User: The target is a DsbA family protein from Caulobacteraceae: MSMLRRLILGLMLATPLLASAATAGNLPRVGSADRTIGDPRAPVTVVEYGSLACPHCAEWQMATWYAFKERYVDTGQVRFVFRDMLTEPVTEATQAAAIARCSAPEQYFEVLHTFYRWQSTARNFGPVSEWYDRAIAVSGRSREDINACVQDPATLAAIRAAMTGGIAAGVTKTPTFFVDGKVVADGSLETLGAAIDAASGR
The starting design is a 73-residue minibinder: MKTREEVLAEVDAMFAFVVANGDDDDADSEEGRRRLRELARSLIRFLLGPDVEVTEEEMQEYIDVFMDKYVDP

Backbone model:
Amino acid sequence: MSMLRRLILGLMLATPLLASAATAGNLPRVGSADRTIGDPRAPVTVVEYGSLACPHCAEWQMATWYAFKERYVDTGQVRFVFRDMLTEPVTEATQAAAIARCSAPEQYFEVLHTFYRWQSTARNFGPVSEWYDRAIAVSGRSREDINACVQDPATLAAIRAAMTGGIAAGVTKTPTFFVDGKVVADGSLETLGAAIDAASGR
Amino acid sequence: MKTREEVLAEVDAMFAFVVANGDDDDADSEEGRRRLRELARSLIRFLLGPDVEVTEEEMQEYIDVFMDKYVDP
């Protein structure tokens, strides 16, 4: 009698475990907090989650960005979105992300490129202040306006939201690329191009 | 408006991400562990914001939880 009552009925409810919202197309939609380049009505959206302190992100920017931009962004095929993920050194990555977000909108992607262009110099020789100064010089805004904006809580909130949204979407490393909400294996022009062609029906 | 507990859950996720993408050697050395403790402090301060008062005792307790979970299991 007591042994039979200790046996749990082994009827497992076949509850389908829905993929978490993170894996079921939960990439945050492009919104007003996002920084984008290319035609906002482009048929394909490519999202990069990256860090201005990440060496692999700098390698991609130096090796691939301009060829990708010329082929897909400048042609109206792709809207490109960059979203912050913070990597070490986090203080410097946060400051760089804030400076970029505080730049004139039309300068945002040139500011990113400038940070990546000088990243290894700042890491190996310093000072990190010159890394910031080079970016501010191309920001389209005064140093005073940049300094005020980087101290605004809304600037830091936007960086936080980008990172928490990326983590929720399943981002585990930088750089990570999504093509129309689908993660791709790497940022090579071949991989991105194949995913863009598939998404556009080409 | 987020509670302190909700903020610390976001710190947990962000700290885990940074540790996973950091230098594999950091957990194995005293210098690396010191840097990871300072990272945890920075993330806690970043997400709580400058106006939320945290005593040094509370800060060390939070840091210890994250270090135990992800660095010194």
Where do they meet?

Expert: On the binder's first helix, Phe17 lies against target Met85, Met163, Ile167, Val171, Thr172 and Lys173, and binder Asn21 hydrogen-bonds to the backbone of target Thr172. On its second helix, Phe46 and Leu47 rest against target Arg160. All structures and binding outcomes here are predictions, with no measurements behind them.

User: Is the effect of p.Ala13Met/p.Leu39His on affinity positive, negative, or null?

Expert: Strongly negative, as predicted. Binder Ala13, on helix 1, originally touches target Ile167, and binder Leu39, on helix 2, touches target Val90. The variant has no reliable pose. Crowding or added polarity beside these hydrophobic residues could be responsible. The start remains the incumbent, the design each trial builds on.

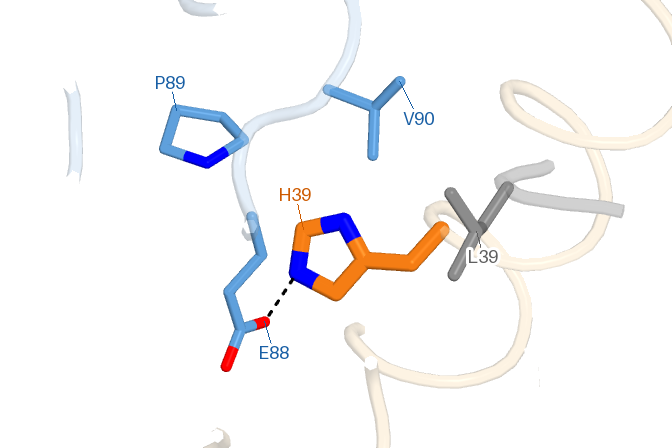
Binder p.Leu39His beside target Glu88, Pro89 and Val90, with the old side chain gray, the new one orange and target residues blue. In every panel, a dashed line is a polar contact in that particular model; the description keeps to bonds found in a majority of the models.

User: In which direction does p.Asp12Ala/p.Asp24Tyr push binding?

Expert: Sharply upward in the prediction, making this the incumbent. Neither aspartate has a steady target contact. Now binder Tyr24, in a loop, lies against target Glu88 and hydrogen-bonds to it, while binder Ala12 grazes target Leu11. The pose shifts, and binder Asp26 no longer sits near the like charge of target Glu88. A hydrogen-bond donor plausibly suits that acidic spot, though neither substitution is tested alone.

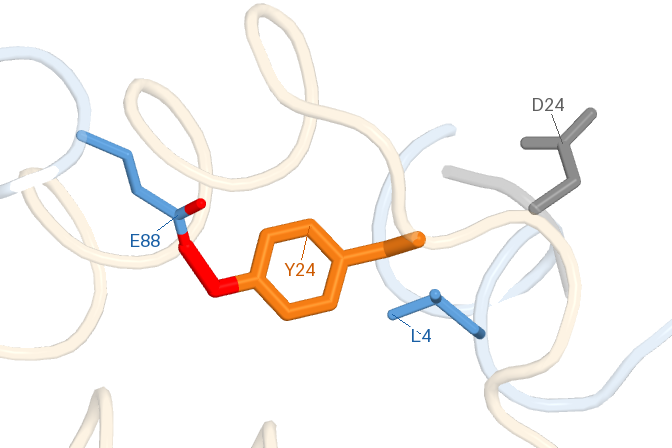
Binder p.Asp24Tyr with target Leu4 and Glu88, the old binder overlaid on the new pose.

User: Would p.Leu47Val be worth keeping for binding purposes?

Expert: Yes, predicted binding improves, and it is carried forward. Both side chains rest against target Arg160, so the contacts do not explain the gain.

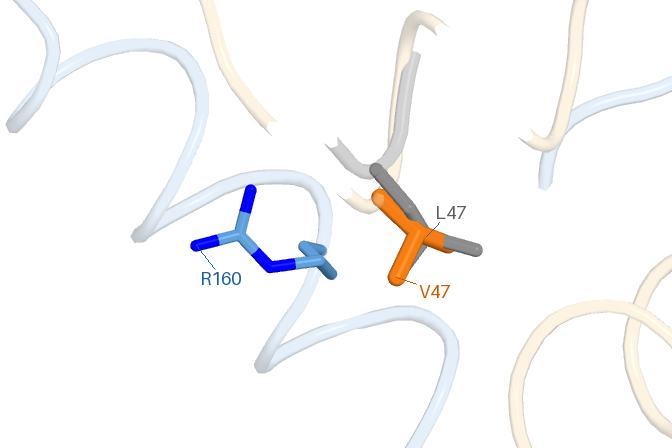
Binder p.Leu47Val beside target Arg160.

User: Is the effect of p.Glu10Trp positive, negative, or null?

Expert: Negative, with a large predicted loss. Binder Glu10, on helix 1, touches target Arg160 and hydrogen-bonds to target Thr164. Tryptophan merely leans on that threonine. A flexible acid probably suits this polar patch better than a bulky ring, and the incumbent keeps it.

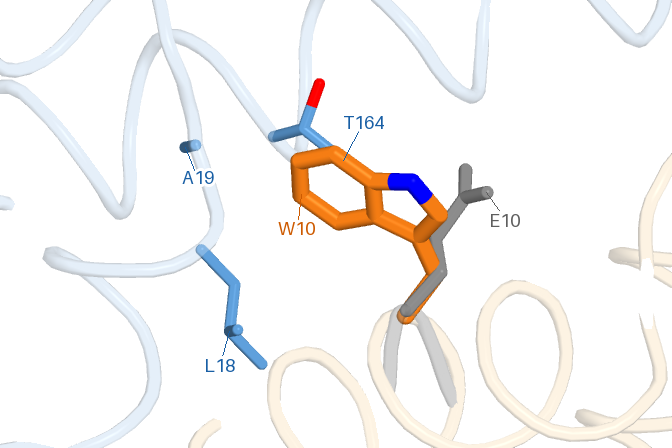
Binder p.Glu10Trp with target Leu18, Ala19 and Thr164.

User: Which way does p.Met14Phe push binding?

Expert: Nowhere; computed binding stays about level, and the incumbent stands. Binder Met14 touches target Met163, and phenylalanine also reaches target Ile167. Binder Ala13 loses its own contact with that isoleucine, so gains and losses may cancel.

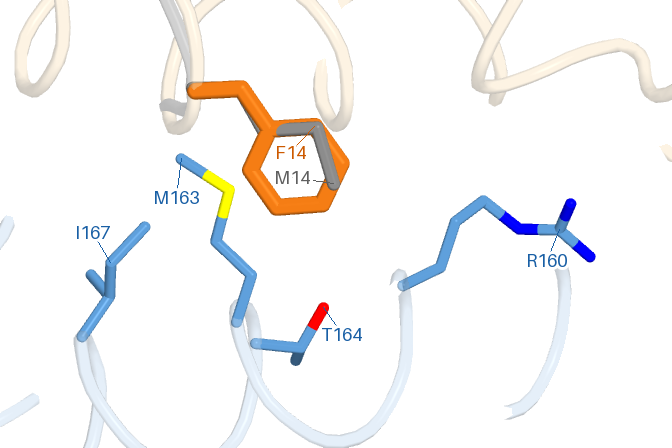
Binder p.Met14Phe with target Arg160, Met163, Thr164 and Ile167.

User: Would p.Phe17Leu/p.Tyr24Val/p.Phe46Trp be worth keeping?

Expert: No, predicted binding declines steeply. In the incumbent, binder Phe17 fills the site around target Met85 and Met163, binder Tyr24 bonds to target Glu88, and binder Phe46 meets target Leu86, Thr94, Ile159 and Arg160. With two rings removed and one enlarged, no dependable pose emerges, and the blame cannot be divided.

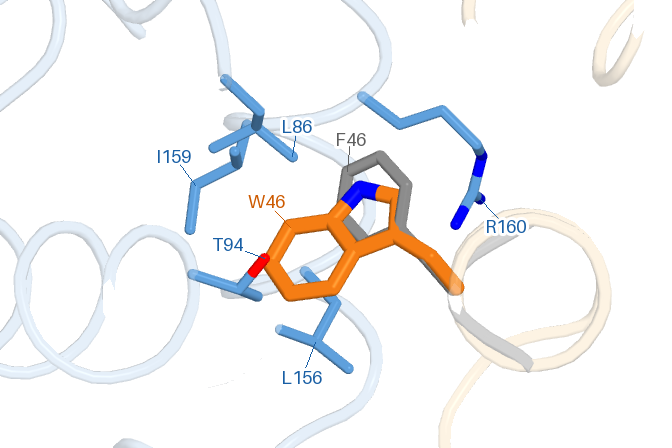
Binder p.Phe46Trp overlaid on the earlier pose, with target Leu86, Thr94, Ile159 and Arg160.

User: Is p.Phe17Met/p.Leu39Ala/p.Pro50Ser positive, negative, or null for affinity?

Expert: Heavily negative in the model. Binder Met17 retains only target Met85 and Thr172 from the ring's partners. Binder Ser50 just skims target Pro153 and Leu156, where the loop's proline sits snugly, and binder position 39 stays marginal. Lost hydrophobic packing is a likely cause.

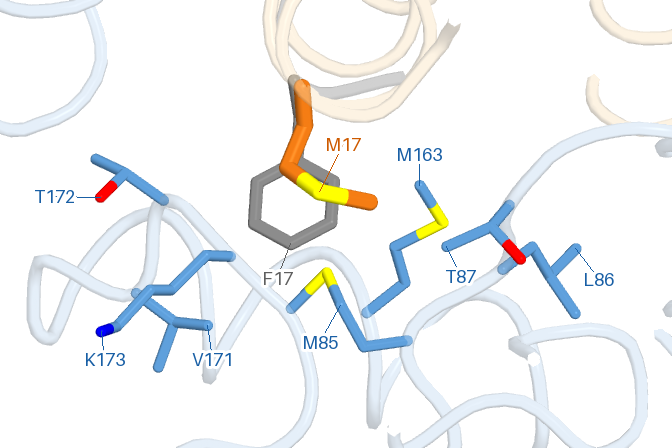
Binder p.Phe17Met with target Met85, Met163, Val171 and Thr172.

User: In which direction does p.Lys2Leu move binding?

Expert: Neither; predicted binding barely moves, so the lysine stays. Binder Lys2, in the opening loop, sits near the like charge of target Arg160, which leucine only brushes. Removing that repulsion seems to matter little, or is offset as binder Glu10 and Val47 lose their packing against the arginine.

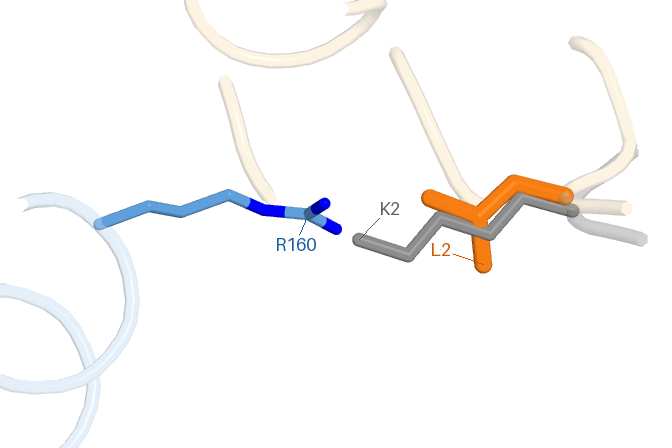
Binder p.Lys2Leu near target Arg160.

User: If p.Phe17Trp/p.Phe46Gln were adopted, would it be worth keeping?

Expert: No, modelled binding falls a long way. Binder Trp17 keeps most of phenylalanine's partners and hydrogen-bonds to the backbone of target Val171. Binder Gln46 makes a backbone hydrogen bond to target Arg160 but gives up target Leu86 and Ile159. That lost hydrophobic cover, or strain from the larger ring, may outweigh the new bonds.

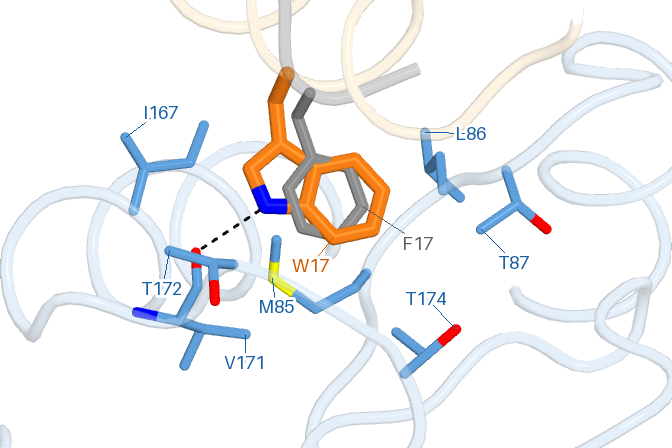
Binder p.Phe17Trp with target Met85, Thr87, Ile167 and Val171.

User: Is the effect of p.Phe17Lys/p.Tyr24His/p.Val47Trp positive, negative, or null?

Expert: Very negative, by prediction. The binder's contacts with the target's Met85 site, Glu88 and Arg160 are all edited together, and the variant cannot be placed with confidence. Burying lysine's charge among hydrophobic residues is one plausible cost.

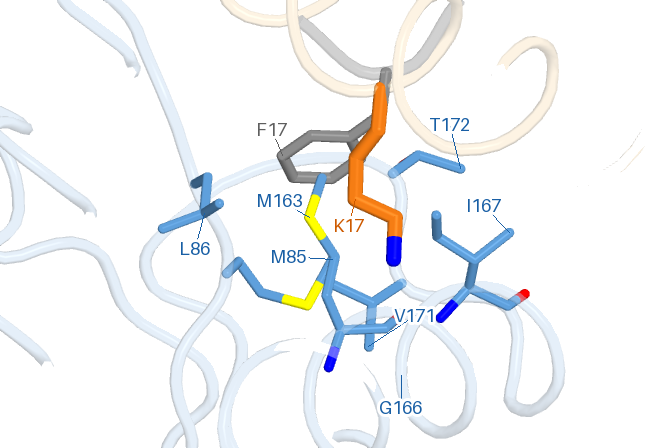
Binder p.Phe17Lys overlaid on the earlier pose, with target Met85, Met163 and Ile167.

User: Where does p.Met14Phe/p.Phe46Gly/p.Pro50Val push binding?

Expert: Far downward in the calculation. Binder Phe14 adds contacts, but binder Gly46 has no side chain to cover target Leu86, Thr94 and Ile159, and binder Val50 loses proline's fit against target Pro153 and Leu156. Since p.Met14Phe alone is about neutral, suspicion falls on the other two.

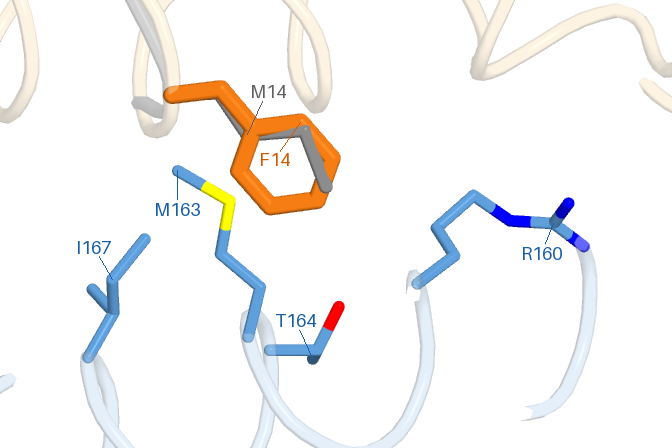
Binder p.Met14Phe beside target Arg160, Met163 and Ile167.

User: Would p.Phe17Leu be worth keeping on its own?

Expert: No, expected binding drops drastically. Binder Phe17 spans target Met85, Met163 and the loop from Val171 to Thr174, whereas the leucine variant finds no trustworthy pose. This trial isolates the position: hydrophobicity alone appears insufficient, and the site probably needs the ring's size and flat shape.

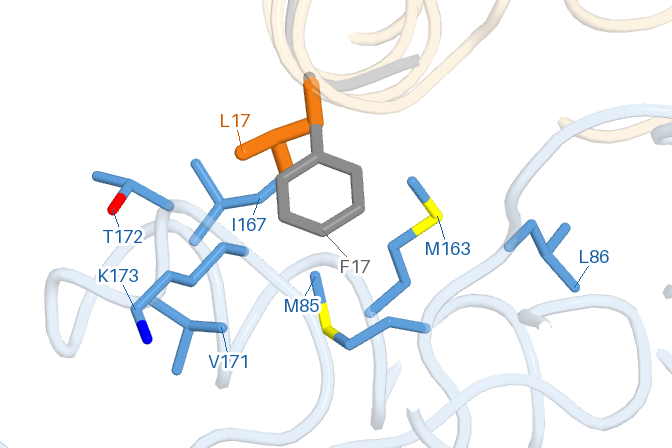
Binder p.Phe17Leu overlaid on the earlier pose, with target Met85, Met163 and Val171.

User: Is p.Asn21His/p.Val47Trp positive, negative, or null?

Expert: Negative by a wide predicted margin. Binder Asn21 bonds to the backbone of target Thr172, and binder Val47 touches target Arg160; their replacements cannot be reliably located. Histidine may miss the amide's bonding geometry, or tryptophan may crowd the arginine.

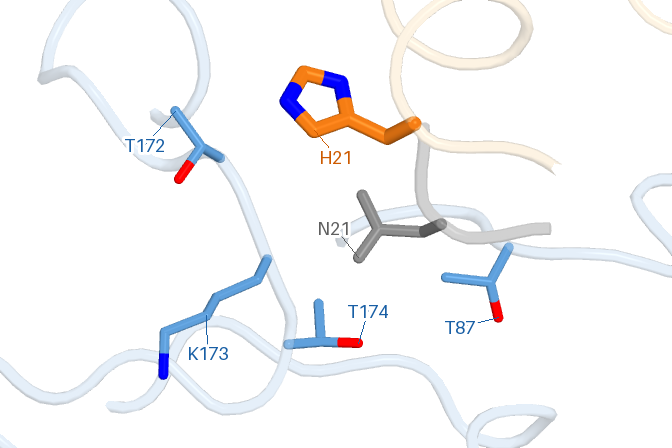
Binder p.Asn21His overlaid on the earlier pose, with target Thr87, Thr172, Lys173 and Thr174.

User: In which direction does p.Ala13Pro/p.Ala16Phe/p.Ser42Lys push binding?

Expert: Upward, as modelled, and all three join the incumbent. Binder Ala16, on helix 1, has no steady partner, but Phe16 lies across target Leu7, Gly10 and Leu11. Binder Pro13 keeps the contact with target Ile167, and binder Lys42 remains peripheral near target Thr91. Elsewhere, binder Val19 reaches target Leu7, and binder Ala27 and Asp28 engage target Met3. Covering this hydrophobic target helix may explain the gain, but no substitution is isolated.

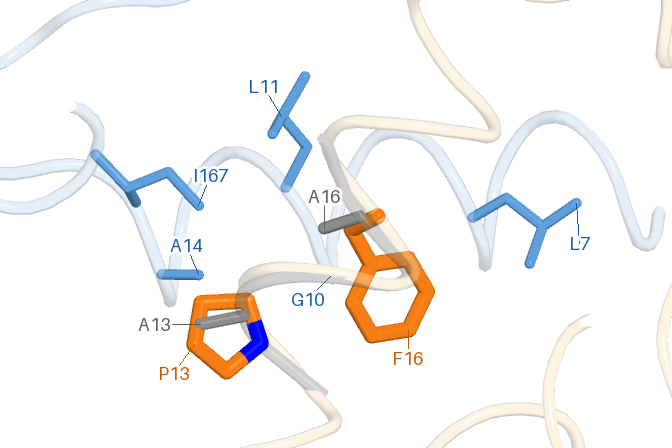
Binder p.Ala13Pro/p.Ala16Phe with target Leu7, Gly10, Leu11, Ala14 and Ile167.

User: Would p.Pro13Met/p.Ala27Val/p.Leu43Tyr be worth adopting?

Expert: No, computed binding is far weaker. Binder Pro13 and Ala27 sit against target Ile167 and Met3 respectively, and binder Leu43 grazes target Val90. Every replacement is larger, and no convincing pose results. Methionine at binder position 13 also features in the first trial, hinting at limited room without proving it.

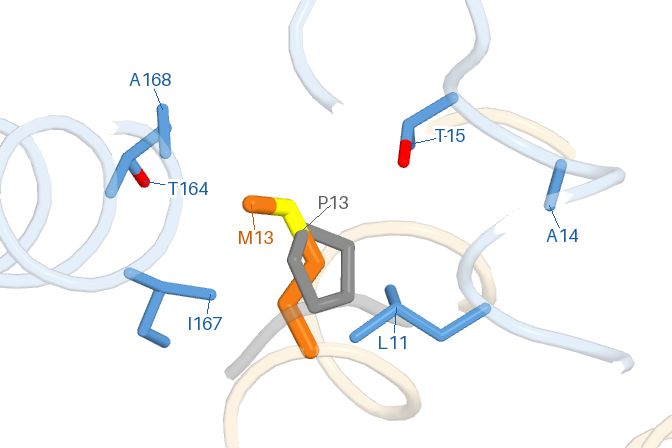
Binder p.Pro13Met with target Leu11, Ala14, Thr164 and Ile167.

User: Is the effect of p.Phe17Val/p.Val18Tyr/p.Ala27Met positive, negative, or null?

Expert: Severely negative in the prediction. The binder loses its Phe17 ring and adds bulk where its Val18 meets target Glu88 and Val90 and its Ala27 meets target Met3. The new pose is uncertain. Given the leucine result, losing the ring could be enough.

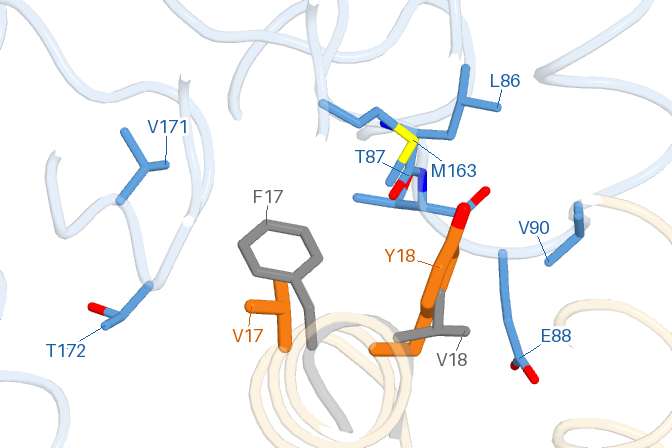
Binder p.Phe17Val/p.Val18Tyr with target Glu88, Val90, Met163 and Val171.

User: Which way does p.Arg33Glu/p.Leu39Asp move binding?

Expert: Downward, according to the model. Binder position 33, on helix 2, touches target Met3 with either side chain. Binder Leu39 only brushes target Glu88 and Val90, but Asp39 puts a negative charge near that glutamate. Repulsion may contribute, despite a new salt bridge from binder Arg35 to target Glu88.

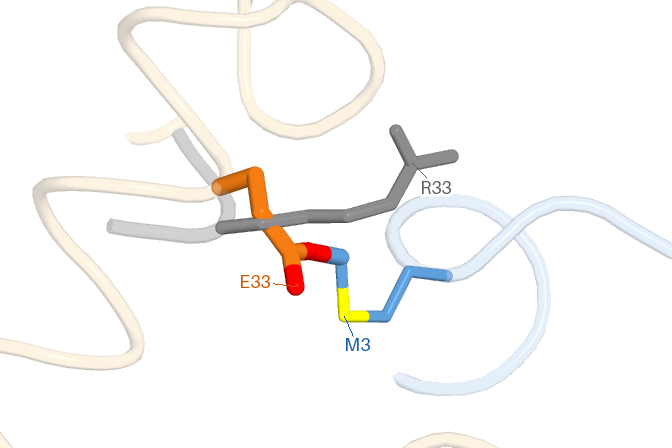
Binder p.Arg33Glu beside target Met3.

User: Would p.Phe16Lys/p.Val18Met/p.Val47Leu be worth keeping?

Expert: No, predicted binding declines greatly. Binder Lys16 loses the ring's hold on target Leu7, Gly10 and Leu11, binder Met18 trades target Glu88 for Leu86 and Thr87, and binder Leu47 scarcely reaches target Arg160. The pose shifts, and binder Glu10 loses its salt bridge to that arginine. Uncovering the hydrophobic helix and undoing the valine substitution probably both hurt.

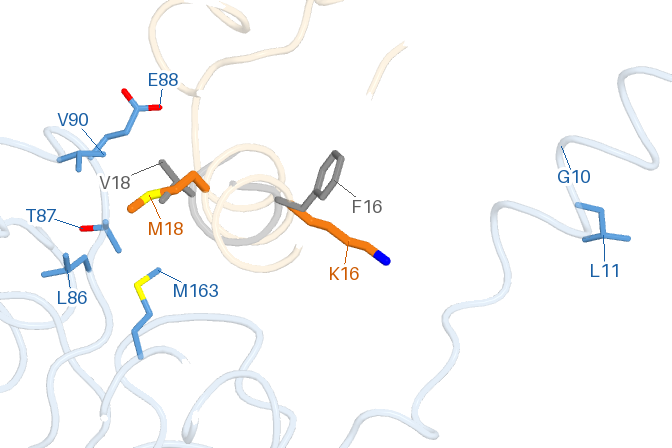
Binder p.Phe16Lys/p.Val18Met with target Gly10, Leu11, Leu86, Thr87 and Val90.

User: Which design ranks best overall, and what does this target want?

Expert: The best carries p.Asp12Ala/p.Ala13Pro/p.Ala16Phe/p.Asp24Tyr/p.Ser42Lys/p.Leu47Val: MKTREEVLAEVAPMFFFVVANGDYDDADSEEGRRRLRELARKLIRFVLGPDVEVTEEEMQEYIDVFMDKYVDP

It is predicted to bind far better than the start, with a confidently modelled interface.

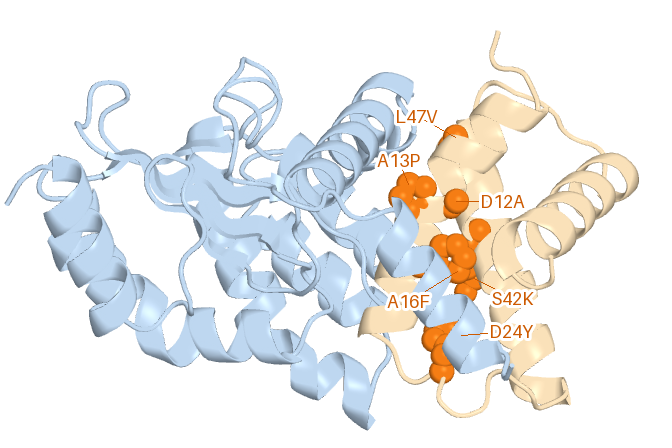
The whole final complex, target pale blue and binder pale orange, with side chains that differ from the start as orange spheres.

The predictions favor phenylalanine at binder position 17, between target Met85, Met163 and the Val171 loop. Single substitutions also support binder Glu10 over tryptophan and binder Val47 over leucine, both beside target Arg160.

With less certainty, because the substitutions come in groups, they favor binder Tyr24 donating a hydrogen bond to target Glu88, binder Phe16 covering target Leu7 and Leu11, and binder Phe46 covering target Leu86 and Ile159. The same holds for the amide of binder Asn21 at the backbone of target Thr172, and for binder Pro50 against target Pro153 and Leu156.

They argue against replacing the binder's Phe17 and, more tentatively, against stripping its rings at 16 and 46, placing an acid near target Glu88, or adding bulk at binder positions 13 and 47.